# Nanobody variants against a bacterial T/G mismatch-specific endonuclease

Target, bacterial T/G mismatch-specific endonuclease: MKDKRSYNMSRIRGEDTRPEMWLRKRIHALGFRYRLHDKRLPGKPDLVFPKYRAVIFVNGCFWHMHHCRFFQFPASSSTKGRGPQWWREKLIGNRQRDLENIEKCRELRWRVLVLWECALKGTEKLPEPQVLQQITQWLESGCHYLEIPAPDAIGPRCSTN

Starting nanobody, numbered sequentially along the chain: QVQLVETGGGLVQPGGSLRLSCTASGFTSKYDIMNWVRQAPGKGLEWLSGIDLFLGNTYYADSVKGRFTISRDNAKNTLYLQMNSLQPDDTAVYFCAKTFFGLIRFLKEREEFVYWGQGTQVTVSS

Predicted starting complex, target first:
């Protein structure tokens, strides 16, 4: 029998995440056209918008170690089959690869948006029209990088001037 | 082999400002997270601010948001904390700290992943 974390990983995996599907349906309904998981781009971004030279990564906060209140390393008591060391190495590796992929996309002159699942789910979720407005405004802007929800300030890798 | 050196502490009157510096040397990574943490006399550690070196995103504790600003100078490999509107309860030893992952405020595991400076004293007093 798979442990709880193994089951949860299989449900989080792939191209059918609930936040990803939420975005795909709504952005398509607004008239934006995109490609999915282009293997030629670093990290196989969830959505690729060639018209805007833009990519969107839709990330689970647990799997990608989001700097938010909803991330915690798994407790050892829930890890039958996979120990806490395995989880730490896996999650840290994911985070490092995420940052490397963002860098590679930027070097290839792709604009990058990261949509975190906590923007759409849980006690701190944002109003859905606000999330869509931020995404569509960013797609049509010149800004090179955005995260939703936003940090206290976005660094110099996003030029808003 | 990572070395972090804080400077810029001192005595300042209430309402005053100070800018702390932290110079890093030794092994560093562009994916590192830099943090400012303080310890008031007889108190525990209080995380203040962090910056993601790769993305440049910055984060603040509610207690200092609006008064403190974290920044860096890539050419000098130096982290800064600009502290304005200082009050007596800001008196503490201030440390910079480096982590490979996550902000110190969220780390619950393995102190070996956190590298600390020596600290610099800030005293706010009439």
């Amino acid at each position: 029998m798979k442990d709880k974390r193994s089951y949860n990983m299989s449900r989080i995996r792939g191209e059918d995440t609930r936040p990803e599907m939420w975005l795909r349906k709504r952005i398509h309904a607004l008239g934006f056209r995109y490609r999915l998981h282009d293997k030629r781009l670093p990290g196989k971004p969830d959505l690729v918008f060639p018209k805007y030279r833009a990519v969107i990564f839709v990330n689970g906060c647990f799997w990608h170690m989001h700097h938010c209140r909803f991330f915690q390393f798994p407790a050892s008591s829930s890890t039958k089959g996979r120990g806490p060391q395995w989880w730490r190495e896996k999650l840290i590796g994911n985070r490092q690869r995420d940052l490397e992929n963002i860098e590679k996309c930027r070097e290839l002159r792709w604009r990058v948006l990261v949509l975190w699942e906590c923007a759409l789910k849980g006690t701190e979720k944002l109003p859905e029209p606000q999330v869509l407005q931020q995404i569509t405004q960013w797609l049509e802007s010149g800004c090179h990088y955005l995260e939703i929800p936003a940090p206290d300030a976005i660094g110099p890798r996003c030029s808003t001037n | 082999q990572v070395q972090l050196v804080e400077t810029g502490g001192g005595l300042v009157q209430p309402g005053g400002s100070l800018r702390l510096s932290c110079t890093a040397s030794g092994f560093t990574s562009k994916y590192d997270i830099m943090n400012w943490v303080r310890q008031a006399p007889g108190k525990g550690l209080e995380w203040l601010s962090g910056i993601d070196l790769f993305l440049g995103n910055t984060y603040y504790a509610d207690s200092v948001k609006g008064r403190f600003t974290i920044s860096r100078d890539n050419a000098k490999n130096t982290l800064y904390l600009q502290m304005n509107s200082l009050q007596p309860d800001d008196t503490a030893v201030y440390f910079c700290a480096k982590t490979f992952f996550g902000l110190i405020r969220f780390l619950k595991e393995r102190e070996e992943f956190v590298y600390w400076g020596q600290g610099t004293q800030v005293t706010v007093s009439s």

Every structure and binding outcome described here is predicted by computation, and none is measured.

## p.Phe54Thr

With p.Phe54Thr in CDR2, predicted affinity decreases. The original ring rests against Leu99 and Glu103 on a target helix and also meets target Arg157. The variant has no reliably modelled pose, but small, polar threonine probably covers too little of this surface. The starting nanobody remains the working design.

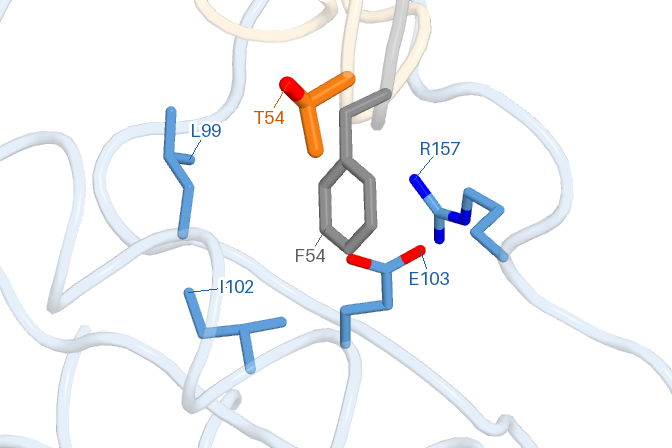
Close-up of p.Phe54Thr, with the old side chain gray, the new one orange, and target Leu99, Ile102, Glu103 and Arg157 blue. Each close-up shows one of several predicted models, with close polar atoms joined by dashes; some don't hold up in repeat predictions, and the text doesn't count them.

## p.Leu55Glu

The neighbouring replacement, p.Leu55Glu, sharply decreases predicted affinity. Leucine lies against target Leu99 and Tyr145, and no dependable pose emerges with glutamate. A likely reason is the cost of stripping water from a carboxylate on a hydrophobic patch.

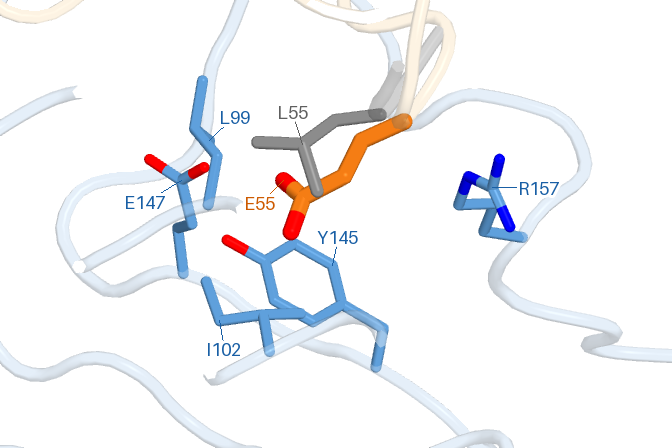
The p.Leu55Glu variant laid onto the earlier pose, with target Leu99, Ile102, Tyr145 and Glu147.

## p.Asp52Tyr

Predicted affinity decreases greatly with p.Asp52Tyr, also in CDR2. Aspartate forms a salt bridge with target Arg95, which neutral tyrosine cannot do. The variant's placement is uncertain, so lost charge and added bulk are both possible causes.

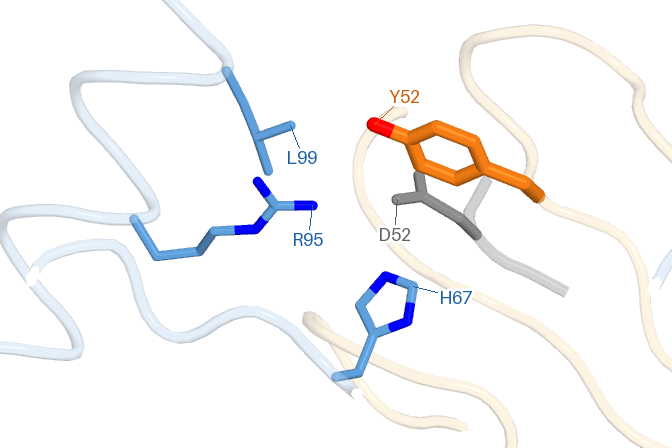
The p.Asp52Tyr site with target His67, Arg95 and Leu99.

## p.Phe54Arg

The design carrying p.Phe54Arg shows a large decrease in predicted affinity. It exchanges the ring on target Leu99 and Glu103 for a flexible cation and cannot be placed with confidence. Together with the threonine result, this suggests that nonpolar coverage matters more here than a possible pairing with Glu103.

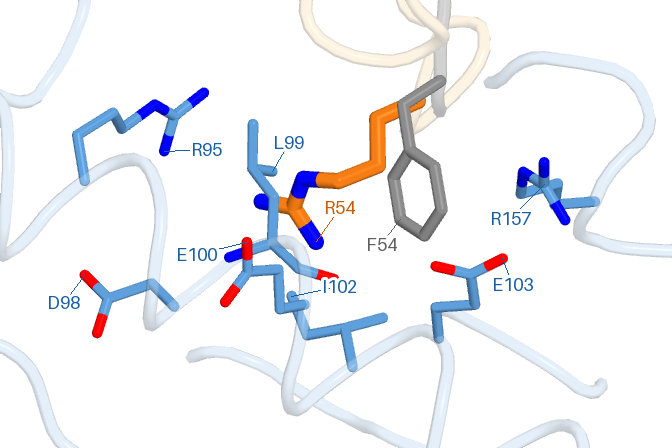
The p.Phe54Arg variant superimposed on the earlier pose, with target Leu99, Ile102, Glu103 and Arg157.

## p.Tyr31Pro

In CDR1, p.Tyr31Pro decreases predicted affinity steeply. Tyrosine spans target Gln96, Leu99 and Glu100 and hydrogen-bonds to Glu103 on the same helix. Proline has neither that reach nor a hydroxyl, and it may also distort the loop, although no trustworthy pose is available to show this.

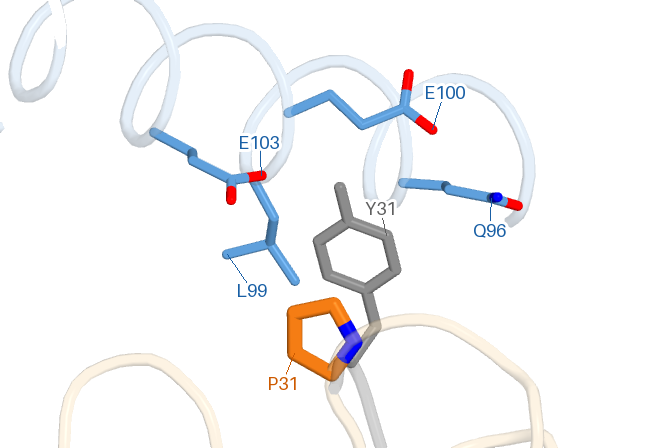
The p.Tyr31Pro variant overlaid on the earlier pose, with target Gln96, Leu99, Glu100 and Glu103.

## p.Leu55Asp

A large decrease in predicted affinity follows p.Leu55Asp. Like glutamate, aspartate leaves the binding mode unresolved. The similar behaviour of both acids points to charge being unsuitable where leucine meets target Leu99 and Tyr145, perhaps compounded by nearby target Glu147.

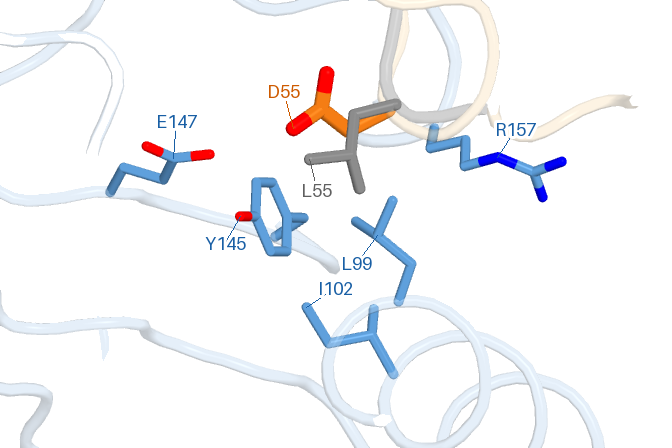
The p.Leu55Asp variant laid onto the earlier pose, with target Leu99, Tyr145 and Glu147.

## p.Thr58Val

With p.Thr58Val in CDR2, predicted affinity increases. Valine keeps threonine's main-chain hydrogen bonds to target loop residues Asp152 and Ala153 and adds packing against Ala153. Exchanging a hydroxyl for a methyl plausibly suits that small nonpolar neighbour. Contacts also shift elsewhere, with binder Phe101 leaving target Phe73 and reaching Arg95, Gln96 and Leu99. This variant becomes the working design.

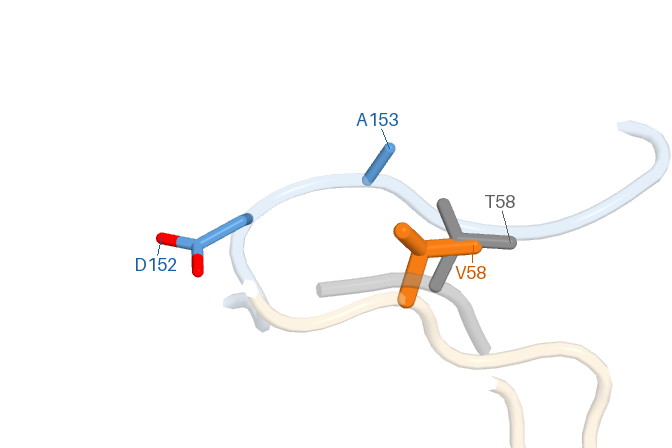
The p.Thr58Val site with target Asp152 and Ala153.

## p.Asn57Asp

Predicted affinity decreases sharply when p.Asn57Asp is added in CDR2. Asparagine hydrogen-bonds to target Glu147 and sits against Pro151. Aspartate has a similar shape but lacks the amide donor and would probably repel Glu147. The resulting pose is too uncertain to confirm this.

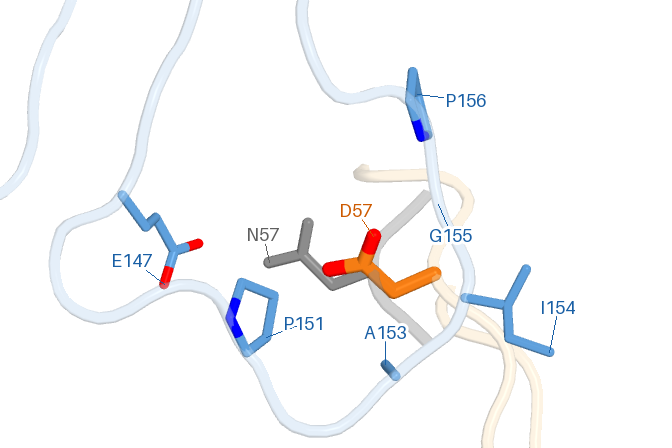
Close-up of p.Asn57Asp with target Glu147, Pro151, Ala153 and Gly155.

## p.Tyr59Ser

The CDR2 replacement p.Tyr59Ser greatly decreases predicted affinity. Tyrosine contacts His67 and Pro151, which belong to separate target loops. Serine is presumably too short to bridge them, and the design has no well-defined pose.

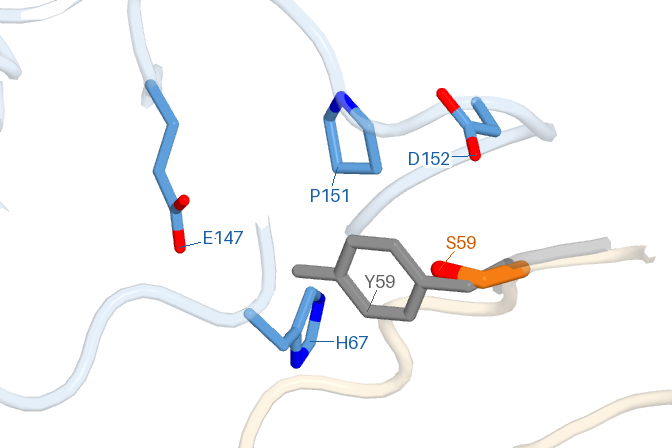
Close-up of p.Tyr59Ser with target His67, Glu147, Pro151 and Asp152.

## p.Asn57Pro

For p.Asn57Pro, predicted affinity decreases. Proline only grazes target Ala153, giving up the hydrogen bond to Glu147 and the contact with Pro151. Binder Phe106 gains contacts with target Cys68 and Arg69, which apparently do not compensate.

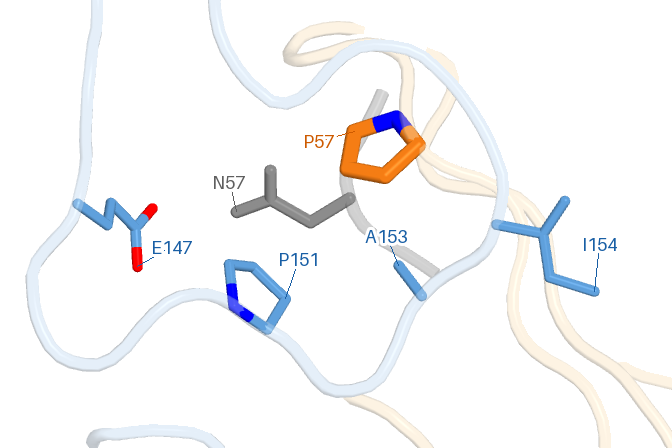
The p.Asn57Pro site with target Glu147, Pro151, Ala153 and Ile154.

## p.Phe106Gly

In CDR3, p.Phe106Gly leaves predicted affinity essentially unchanged. Phenylalanine touches target Phe71 in the working design, whereas glycine makes no persistent contact. The ring's partners vary between designs, which suggests a loose, peripheral role. The working design keeps Phe106.

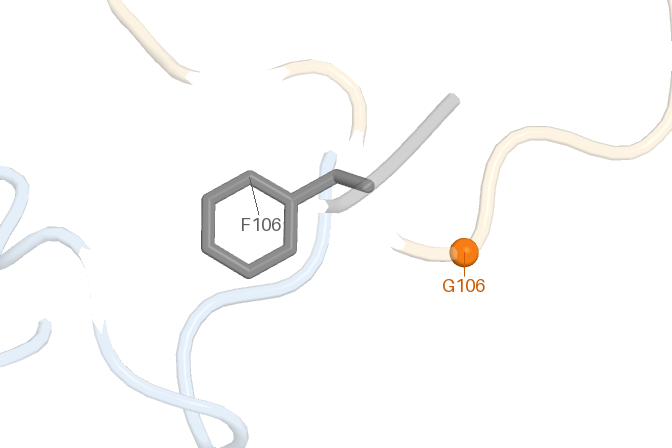
The p.Phe106Gly site, with the old binder laid onto the new pose and no target residue near enough to draw.

## p.Leu55Met

Predicted affinity decreases with p.Leu55Met. Methionine retains leucine's contacts with target Leu99 and Tyr145 and even reaches Ile102, so the local contacts do not explain the result. Elsewhere, target Glu103 loses its hydrogen bond with binder Tyr31 and its packing with binder Lys30. The penalty is smaller than for the acids, consistent with a hydrophobic site that prefers leucine's branched shape.

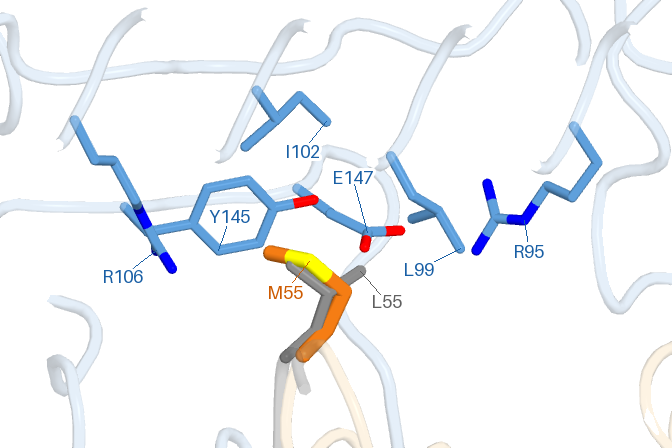
Close-up of p.Leu55Met with target Leu99, Ile102 and Tyr145.

## p.Asn57Trp

The p.Asn57Trp design has about the same predicted affinity as the working design. Tryptophan loses the hydrogen bond to target Glu147 but spreads over Pro151, Ala153, Ile154 and Gly155. The main chain of binder Val58 switches partners from target Asp152 and Ala153 to Ile154. Broader packing may offset the lost bonding, something proline does not achieve. Asn57 is retained.

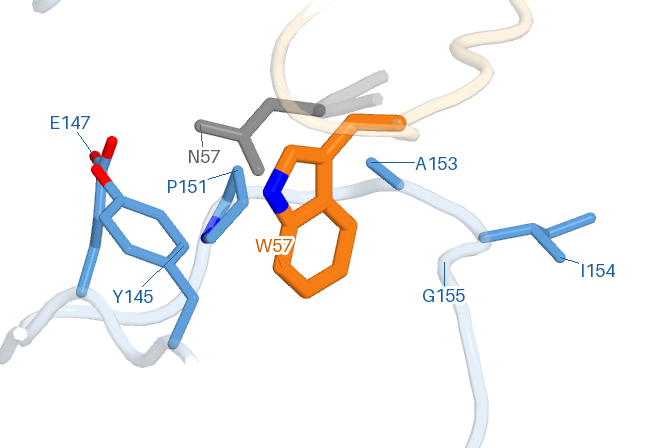
The p.Asn57Trp site with target Glu147, Pro151, Ala153, Ile154 and Gly155.

## p.Asp52Glu

An increase in predicted affinity accompanies p.Asp52Glu. In the working design, aspartate now makes only marginal contact with target Arg95. Glutamate, longer by a methylene, forms the salt bridge and also touches target His67. The extra reach seems to outweigh its closeness to the like charge of target Glu147. Glu52 joins Val58 in the working design.

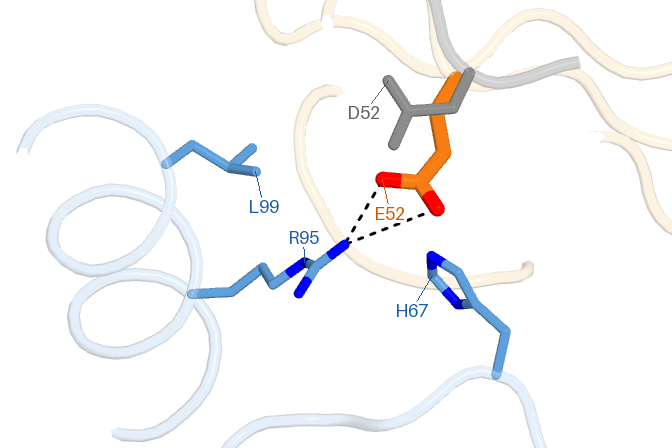
Close-up of p.Asp52Glu with target His67, Arg95 and Leu99.

## p.Phe101Pro

In CDR3, p.Phe101Pro increases predicted affinity. Phenylalanine contacts target Met65, Phe73 and Ile92 in the working design, whereas proline sits on the helix at Arg95, Gln96 and Leu99. Binder Leu103 moves from target His67 to Phe73 and Ile92, while framework Trp47 meets His67 and binder Glu52 leaves it. The compact, rigid proline may favor a loop shape that fits the helix while leucine fills the vacated patch. The replacement is carried forward.

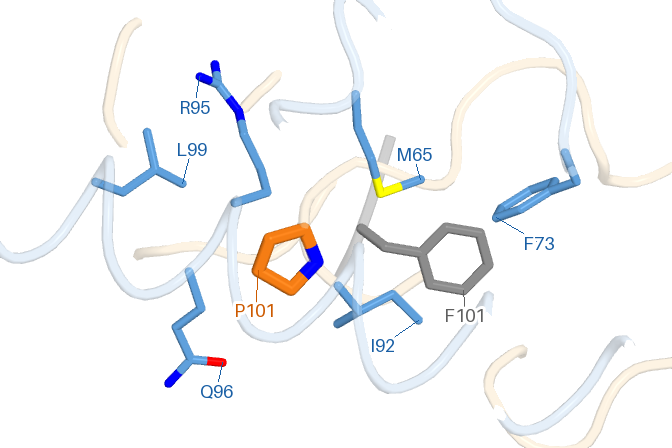
The p.Phe101Pro site with target Met65, Phe73, Ile92, Arg95, Gln96 and Leu99.

## p.Val58Asp

With p.Val58Asp, predicted affinity decreases. Aspartate keeps the packing and main-chain hydrogen bond with target Ala153 but loses the bond to Asp152, and binder Tyr60 no longer rests against that residue. Repulsion between the aspartates is a plausible cause. Val58 stays.

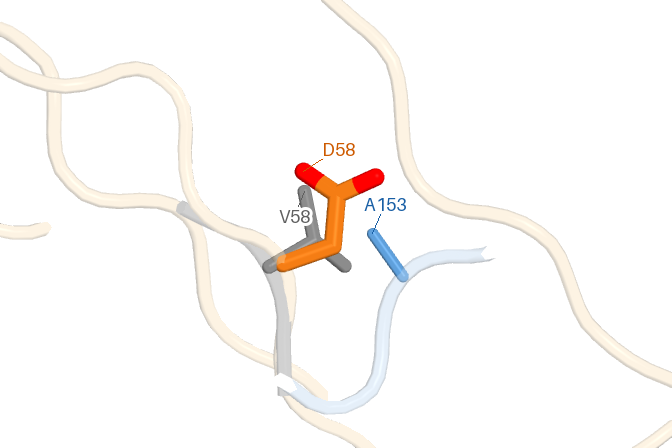
Close-up of p.Val58Asp with target Ala153.

## p.Asp52Glu/p.Thr58Val/p.Phe101Pro

The best design overall carries p.Asp52Glu/p.Thr58Val/p.Phe101Pro. Its predicted affinity increases greatly over that of the starting nanobody, and its interface is modelled with confidence.

Final nanobody: QVQLVETGGGLVQPGGSLRLSCTASGFTSKYDIMNWVRQAPGKGLEWLSGIELFLGNVYYADSVKGRFTISRDNAKNTLYLQMNSLQPDDTAVYFCAKTFPGLIRFLKEREEFVYWGQGTQVTVSS

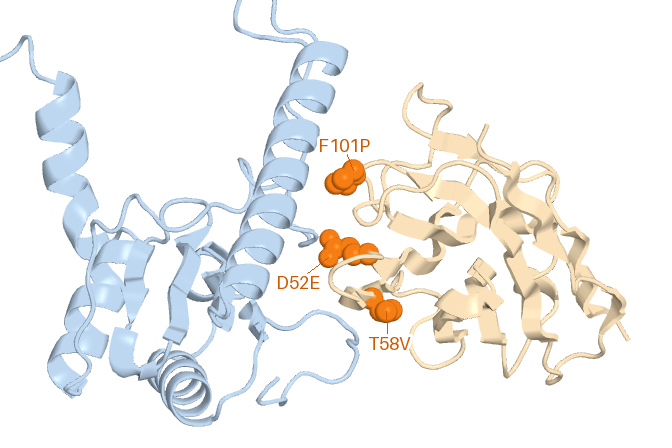
The whole final complex, with the target pale blue, the binder pale orange and the p.Asp52Glu/p.Thr58Val/p.Phe101Pro side chains as orange spheres.

## What the predictions favor

The predictions favor a binder that covers the target helix around Leu99 with aromatic residues at binder positions 31 and 54, leucine at 55 and proline at 101. Position 52 is best served by an acid long enough to reach target Arg95.

Along the target loop from Pro151 to Gly155, they favor valine at binder position 58, with its main-chain hydrogen bonds intact, and tyrosine at 59, bridging to target His67. Position 57 accepts either a hydrogen-bonding amide or a broad tryptophan ring, while the ring at 106 appears dispensable.

The models disfavor acids at binder positions 55, 57 and 58, methionine at 55, proline at 57, tyrosine at 52, and loss of the rings at 31, 54 or 59.